# Editing a minibinder against a DinB family protein

A tryptophan on a surface loop is the landmark of this site on a DinB family protein from Mucilaginibacter. Around it lie other aromatic rings, prolines, an aspartate and stretches of accessible backbone. The binder is a 63-residue miniprotein. All structures and binding effects described here are inferred by computation, and none has been observed.

Target sequence: MKAELIAQYKAGLKMLADVVEKCPGSLWANNEYESAYWRIAYHALFYTSFYLAGSPDVFIPWEKHRLNYNFMGPVAHDNQPIVVTDIYTKAEILAYTETIANSLESQVEDTKYNELCGFNWVPLSRFGLHLYTIRHLQHHVGQLTERLHQVGIKGVKWER

Starting binder: MPRPLTLEEQMVAQNSRALRRQVDAARRANGGRPLSPETRARFRRIADVYPSAEAEATLREID

The two are predicted to dock like this:
Amino acid sequence: MKAELIAQYKAGLKMLADVVEKCPGSLWANNEYESAYWRIAYHALFYTSFYLAGSPDVFIPWEKHRLNYNFMGPVAHDNQPIVVTDIYTKAEILAYTETIANSLESQVEDTKYNELCGFNWVPLSRFGLHLYTIRHLQHHVGQLTERLHQVGIKGVKWER
Amino acid sequence: MPRPLTLEEQMVAQNSRALRRQVDAARRANGGRPLSPETRARFRRIADVYPSAEAEATLREID
Repeated sequence: MKAELIAQYKAGLKMLADVVEKCPGSLWANNEYESAYWRIAYHALFYTSFYLAGSPDVFIPWEKHRLNYNFMGPVAHDNQPIVVTDIYTKAEILAYTETIANSLESQVEDTKYNELCGFNWVPLSRFGLHLYTIRHLQHHVGQLTERLHQVGIKGVKWER
Repeated sequence: MPRPLTLEEQMVAQNSRALRRQVDAARRANGGRPLSPETRARFRRIADVYPSAEAEATLREID
């Protein structure tokens, strides 16, 4: 179970890295979309890291995390506008991707797969949470892949 | 009858309580002495995951 989960996380993270690397500079921070490319990439990585931690009690955000950057909308959960003062670079996003990938061996080493996960709003077992997290990551890879297609960029490598 | 919390309200509530628990544990481990600027900055980042009035109150206690 662990080896297969790690393989699927790595496949998703490799595809995320690929769509980040392929993004043209004019698309990266294009604000004509509801959520910018870099924000979707960060959102996907943030929640991969967040759920991999196993509960909010042990989660420590990335050192560069900024207020409300984990949300994709124009407003936070309290209806306040999200203020973006700094845009993460591709290099920063790729480094964060690598950090998460390097943590997989220790964070997926959970033998309590049938227990309820540590997030009380997620009605899943710990195993179910891994499946949910991989699905969420790949969902956003799909969004970013489609944005590349819309500007004529193809060849995102499918990872098995 | 009180209404059930929305998904976002549940996320904020658990994260605010988790921050409280982490801060209380750090204060106990430090013998009640002021926490380092680095530790306080880390707790700010944790609070910034799901901002709330409860999270801000927790941070005010250690500033």

At the outset, the binder's first helix runs past the target's Trp121, Pro56 and Asp57. Its second helix and the following loop meet target residues Pro61, Leu67 and His77 and an aromatic cluster of Phe46, Tyr47, Phe50 and Phe71. Each step edits the current lead, the best design so far, and is judged against it.

## Step 1: serine at 15, glutamine at 45

Serine in place of Asn15, with glutamine in place of Arg45, gives a far poorer predicted binder. Asn15 had rested against the target's Pro56, and Arg45 against its Pro61 and Glu63. Both replacements are shorter, and a positive charge near the glutamate disappears. The variant cannot be placed reliably, so neither edit can be singled out.

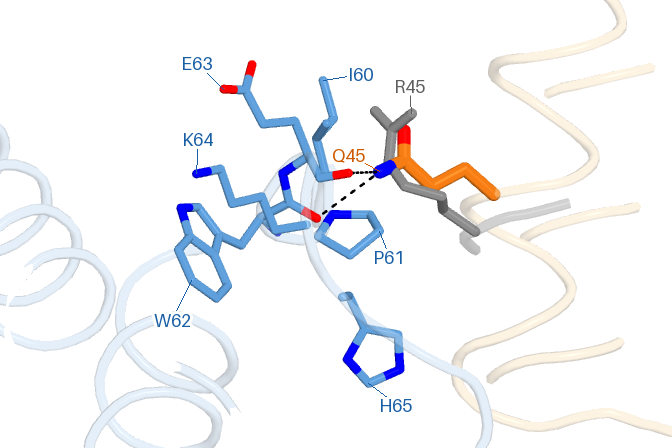
Glutamine in place of Arg45 near target Pro61, Trp62 and Glu63, with the old side chain gray, the new one orange and target residues blue. Each close-up shows one of several predicted models, with close polar atoms joined by dashes; the discussion ignores those that don't recur across predictions.

## Step 2: leucine at 10, histidine at 22

Leucine in place of Gln10 and histidine in place of Gln22 leave predicted binding about level. Leucine takes over the contact with the target's Trp121. Histidine keeps a hydrogen bond to the backbone of target Asp57 but loses the one to Pro56. The starting design remains the lead.

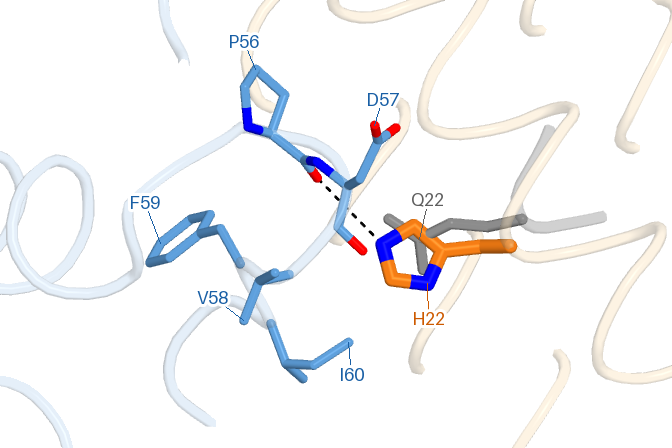
Histidine in place of Gln22 beside target Pro56, Asp57 and Val58.

## Step 3: tyrosine at 48

Tyrosine in place of Asp48 is expected neither to help nor to hurt appreciably. Acid and aromatic ring both lie against the target's Leu67, which suggests that this contact does not depend on charge. The edit is not kept.

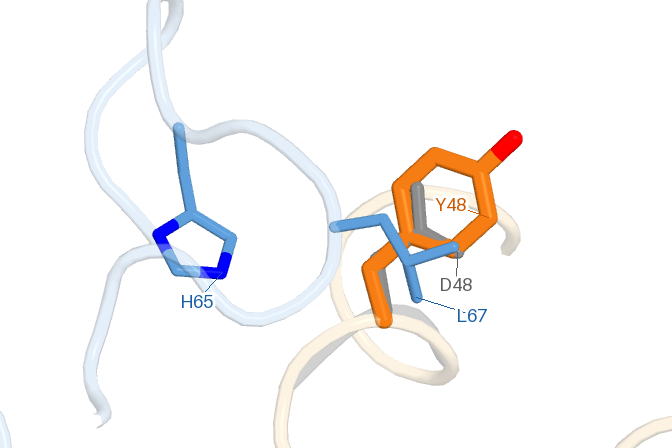
Tyrosine in place of Asp48 near target His65 and Leu67.

## Step 4: tyrosine at 7, isoleucine at 14

With tyrosine in place of Leu7 and isoleucine in place of Gln14, the design is much less likely to bind, by the model. No dependable complex emerges. Both original residues touched the target's Trp121, and Gln14 also hydrogen-bonded to the backbone of target Gly118 and Asn120. Isoleucine's side chain cannot make such bonds, a plausible cost, although the bulkier tyrosine may contribute.

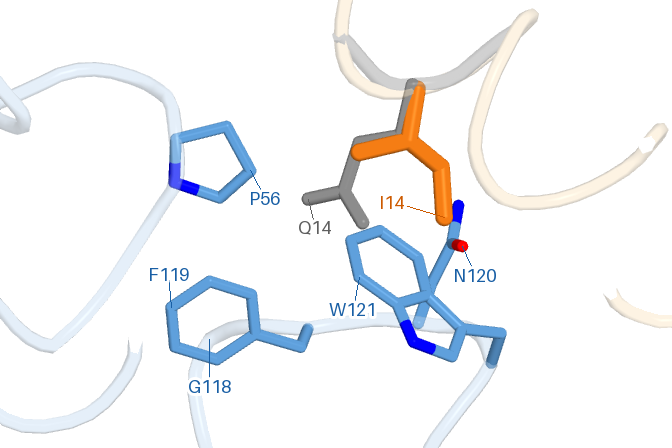
Isoleucine in place of Gln14, laid onto the earlier design's pose, near target Gly118, Asn120 and Trp121.

## Step 5: threonine at 12, tyrosine at 18

Threonine in place of Val12, together with tyrosine in place of Ala18, is expected to hurt severely. Val12 had touched the target's His77, while Ala18 sat against its Pro56 and Asp57. A large ring may not fit where a methyl group did, but the variant's position is too uncertain to confirm this.

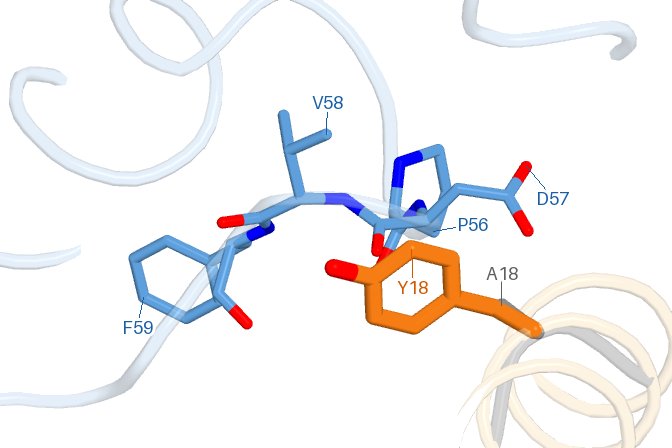
Tyrosine in place of Ala18, laid onto the earlier design's pose, beside target Pro56 and Asp57.

## Step 6: proline at 12

Proline in place of Val12 is inferior by the score. It still meets the target's His77, but contacts shift around it: the binder's Glu8 leaves His77 and its Asn15 leaves target Pro56, while Val49 and Tyr50 gain contacts. Proline lacks the backbone hydrogen that a helix needs, so it probably disturbs the first helix.

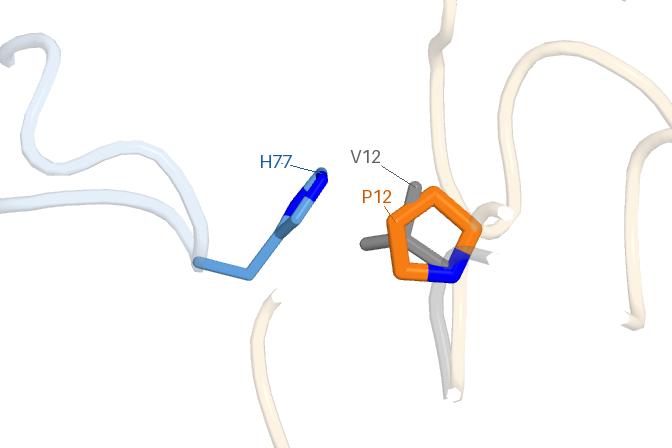
Proline in place of Val12 next to target His77.

## Step 7: proline at 7, arginine at 11

Proline in place of Leu7 and arginine in place of Met11 make a better predicted binder. Pro7 only grazes the target's Trp121, while Arg11 lies against it as methionine did. An arginine over an indole ring can add a cation–π attraction, and proline is more easily tolerated near the start of a helix. These are possible reasons, since the contacts show no obvious gain. Both edits enter the lead.

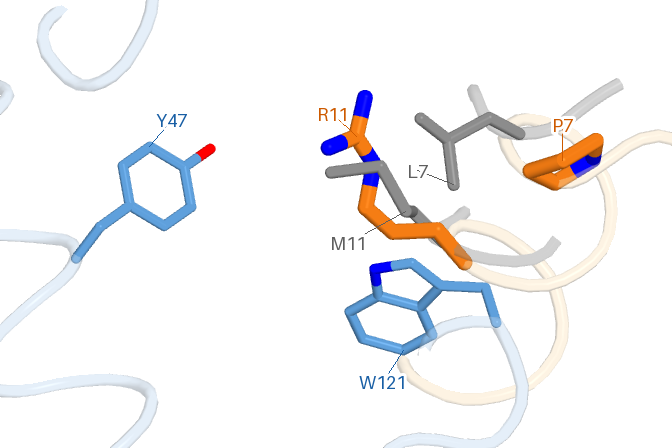
Arginine in place of Met11 and proline in place of Leu7, with target Tyr47 and Trp121.

## Step 8: leucine at 45, histidine at 50

A design with leucine in place of Arg45 and histidine in place of Tyr50 is expected to be a weaker binder. Leucine stays against the target's Pro61 and Glu63 but loses the hydrogen bond that arginine makes to the Trp62 backbone in the current lead. Histidine retains target Phe50 and Phe71 while giving up the hydrogen bond to Tyr47. The binder's Val49 also loses its backbone bond to target Asn70, and a new one from Asp48 to target His65 apparently does not compensate.

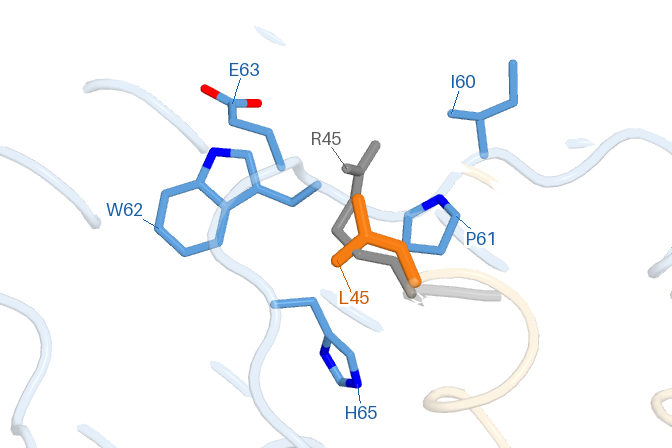
Leucine in place of Arg45 near target Pro61, Trp62 and Glu63.

## Step 9: arginine at 22

Arginine in place of Gln22 is expected to help. It preserves the hydrogen bonds to the backbone of target Pro56 and Asp57, adds one to Phe59, and lies along Asp57 and Val58. A long side chain tipped with hydrogen-bond donors seems well suited to this loop's carbonyl oxygens and nearby acid. Arg22 is carried forward.

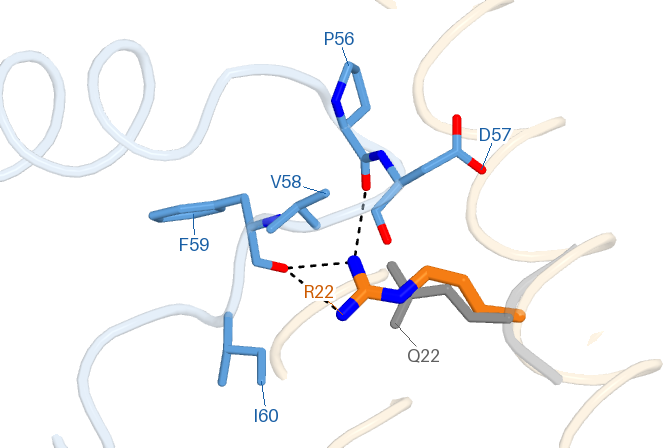
Arginine in place of Gln22 along the target loop from Pro56 to Ile60.

## Step 10: glutamine at 15, methionine at 45

Glutamine in place of Asn15, paired with methionine in place of Arg45, is far inferior by the score. Gln15 merely brushes the target's Phe50 and Pro56. Met45 keeps contact with target Glu63, without a complementary charge, and no longer meets Pro61. Both positions seem less well seated, and either could account for the drop.

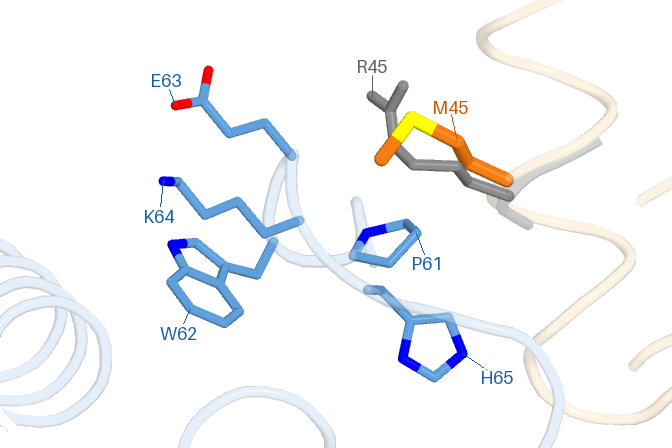
Methionine in place of Arg45 near target Pro61 and Glu63.

## Step 11: glutamate at 22, phenylalanine at 46

Glutamate in place of Arg22 and phenylalanine in place of Ile46 make binding far less likely, by the model. The variant finds no convincing position. Glutamate removes the donors that engaged the target's backbone around Asp57, and phenylalanine adds bulk where Ile46 met target Pro61. This step alone cannot separate their effects.

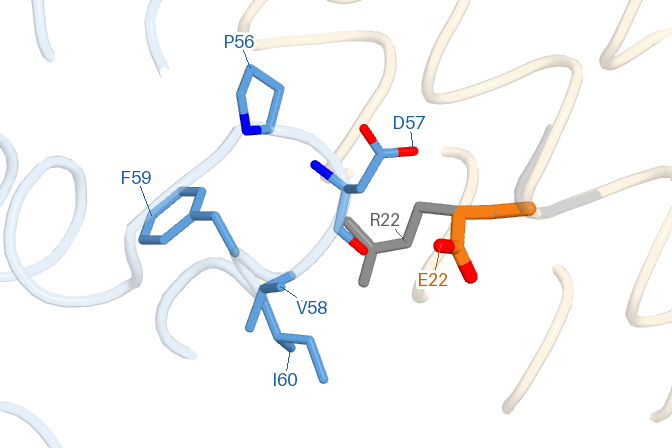
Glutamate in place of Arg22, laid onto the earlier design's pose, near target Pro56, Asp57 and Phe59.

## Step 12: leucine at 18, serine at 48

Leucine in place of Ala18, with serine in place of Asp48, yields a much poorer predicted binder. Its placement is again unreliable. Serine may offer less to the target's Leu67, but position 48 has already tolerated a drastic change. Crowding against target Pro56 and Asp57 is the likelier cause, since both larger residues tried at 18 accompany steep losses, though neither is tested alone.

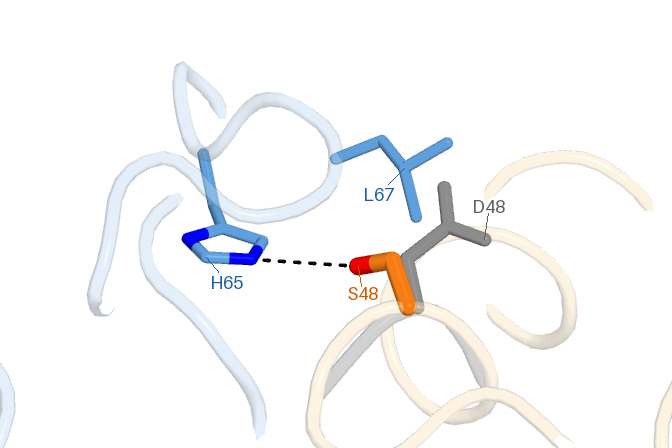
Serine in place of Asp48 near target His65 and Leu67.

## Step 13: arginine at 10, tyrosine at 15

With arginine in place of Gln10 and tyrosine in place of Asn15, the design is expected to be a stronger binder. Arg10 joins Arg11 against the target's Trp121. Tyr15 keeps target Pro56 and extends to Phe50, offering a broad ring to both nonpolar surfaces. The binder's Arg45 gains contact with target His65, while Glu8, Arg42 and Val49 shed contacts. The credit cannot be divided, and both edits join the lead.

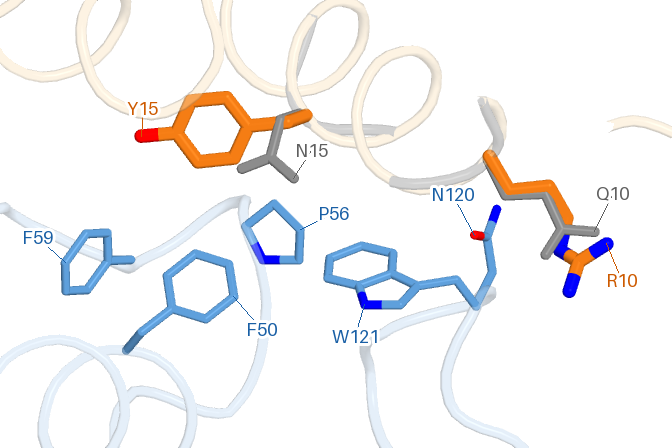
Tyrosine in place of Asn15 and arginine in place of Gln10, with target Phe50, Pro56 and Trp121.

## Step 14: glutamate at 22

Glutamate in place of Arg22, now on its own, is expected to hurt badly. No credible complex forms, so this edit could suffice to explain step 11. Glutamine, histidine and arginine can all donate hydrogen bonds to the target's backbone here. Glutamate cannot, and it is probably repelled by target Asp57.

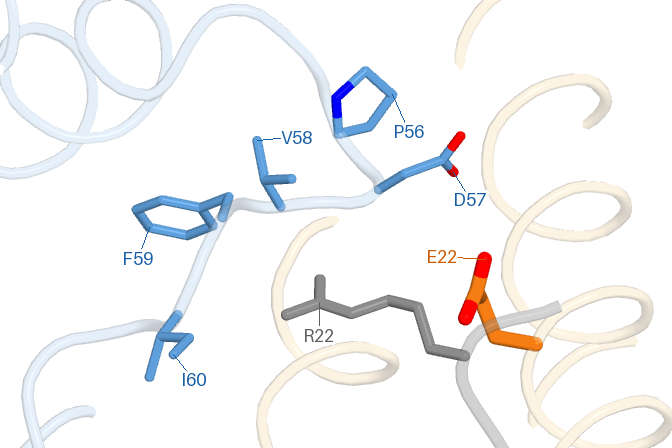
Glutamate in place of Arg22 near target Pro56, Asp57 and Phe59.

## Step 15: leucine at 11

Leucine in place of Arg11 gives a poorer predicted binder. It still touches the target's Trp121, so nonpolar contact alone seems to offer less than arginine does, consistent with a cation–π contribution. The effect may also be indirect: the binder's Arg45 loses its bond to target Trp62 and its contact with His65, and Glu8 replaces Val12 against target His77.

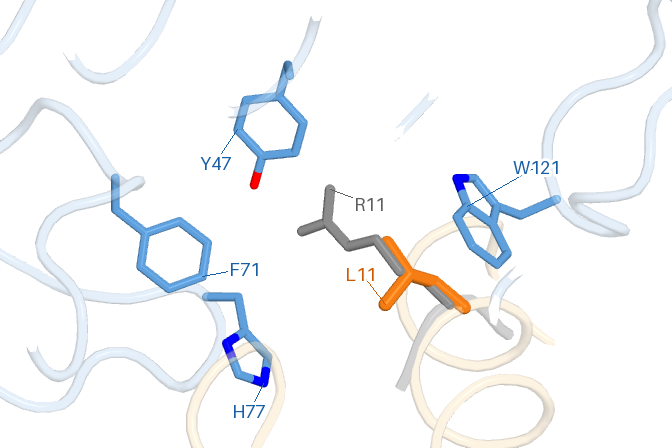
Leucine in place of Arg11 among target Tyr47, Phe71, His77 and Trp121.

## Step 16: leucine at 10, serine at 45

Leucine in place of Arg10 and serine in place of Arg45 leave the design less likely to bind, by the model. Leu10 maintains contact with the target's Trp121. Ser45 scarcely reaches target Pro61, forfeiting arginine's hydrogen bonds to the Pro61 and Trp62 backbone and its contacts with Glu63 and His65. The binder's Val49 also loses its bond to target Asn70. The changes around position 45 look costlier, though Leu10 may share responsibility.

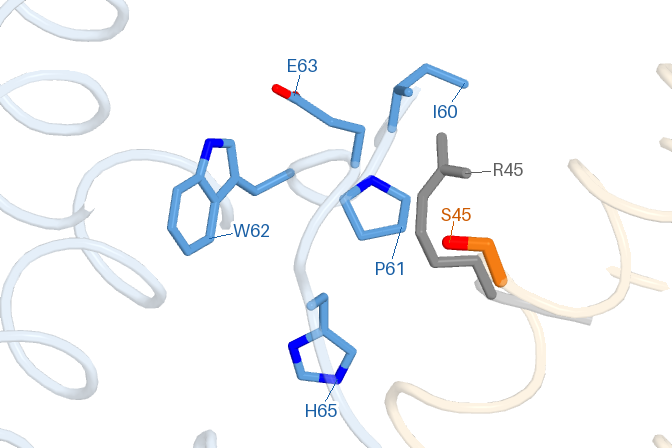
Serine in place of Arg45 near target Pro61, Trp62, Glu63 and His65.

## What the target asks of a binder

The best design is the lead from step 13, carrying Pro7, Arg10, Arg11, Tyr15 and Arg22. It is a far better predicted binder than the start, and its interface is modelled with confidence.

Final binder: MPRPLTPEERRVAQYSRALRRRVDAARRANGGRPLSPETRARFRRIADVYPSAEAEATLREID

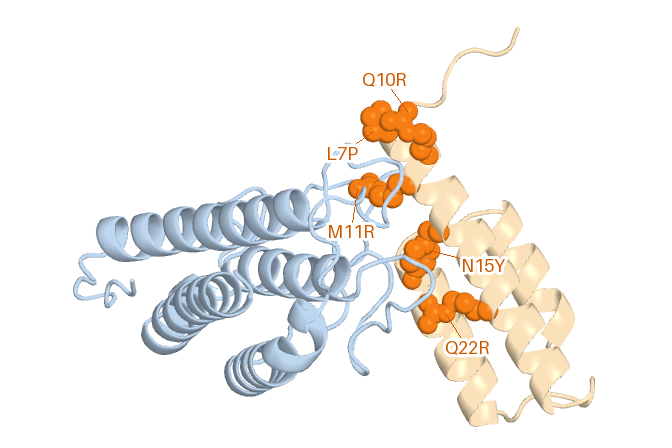
The whole final complex, with the target pale blue, the binder pale orange and side chains that differ from the start as orange spheres.

The predictions favor long, positively charged side chains at several points. The clearest cases, each isolated by a single edit, are binder Arg22 along the target's Pro56–Phe59 backbone and Arg11 against its Trp121. Binder Arg21 maintains a salt bridge with target Asp57. Arg45 engages the target loop around Pro61 and Glu63, and every design replacing it fares worse, though always alongside another edit.

Paired edits also support binder Arg10 at Trp121, an aromatic ring at 15 against target Phe50 and Pro56, a small residue at 18, and the backbone-bonding Gln14. Binder Val49 and Tyr50 cover the target's aromatic cluster, with Tyr50 bonding to Tyr47. Position 48 accepts aspartate or tyrosine.

The predictions argue against glutamate at 22, proline at 12 and leucine at 11 and, less certainly, against bulk at 18 or the loss of hydrogen-bonding side chains at 14, 45 and 50.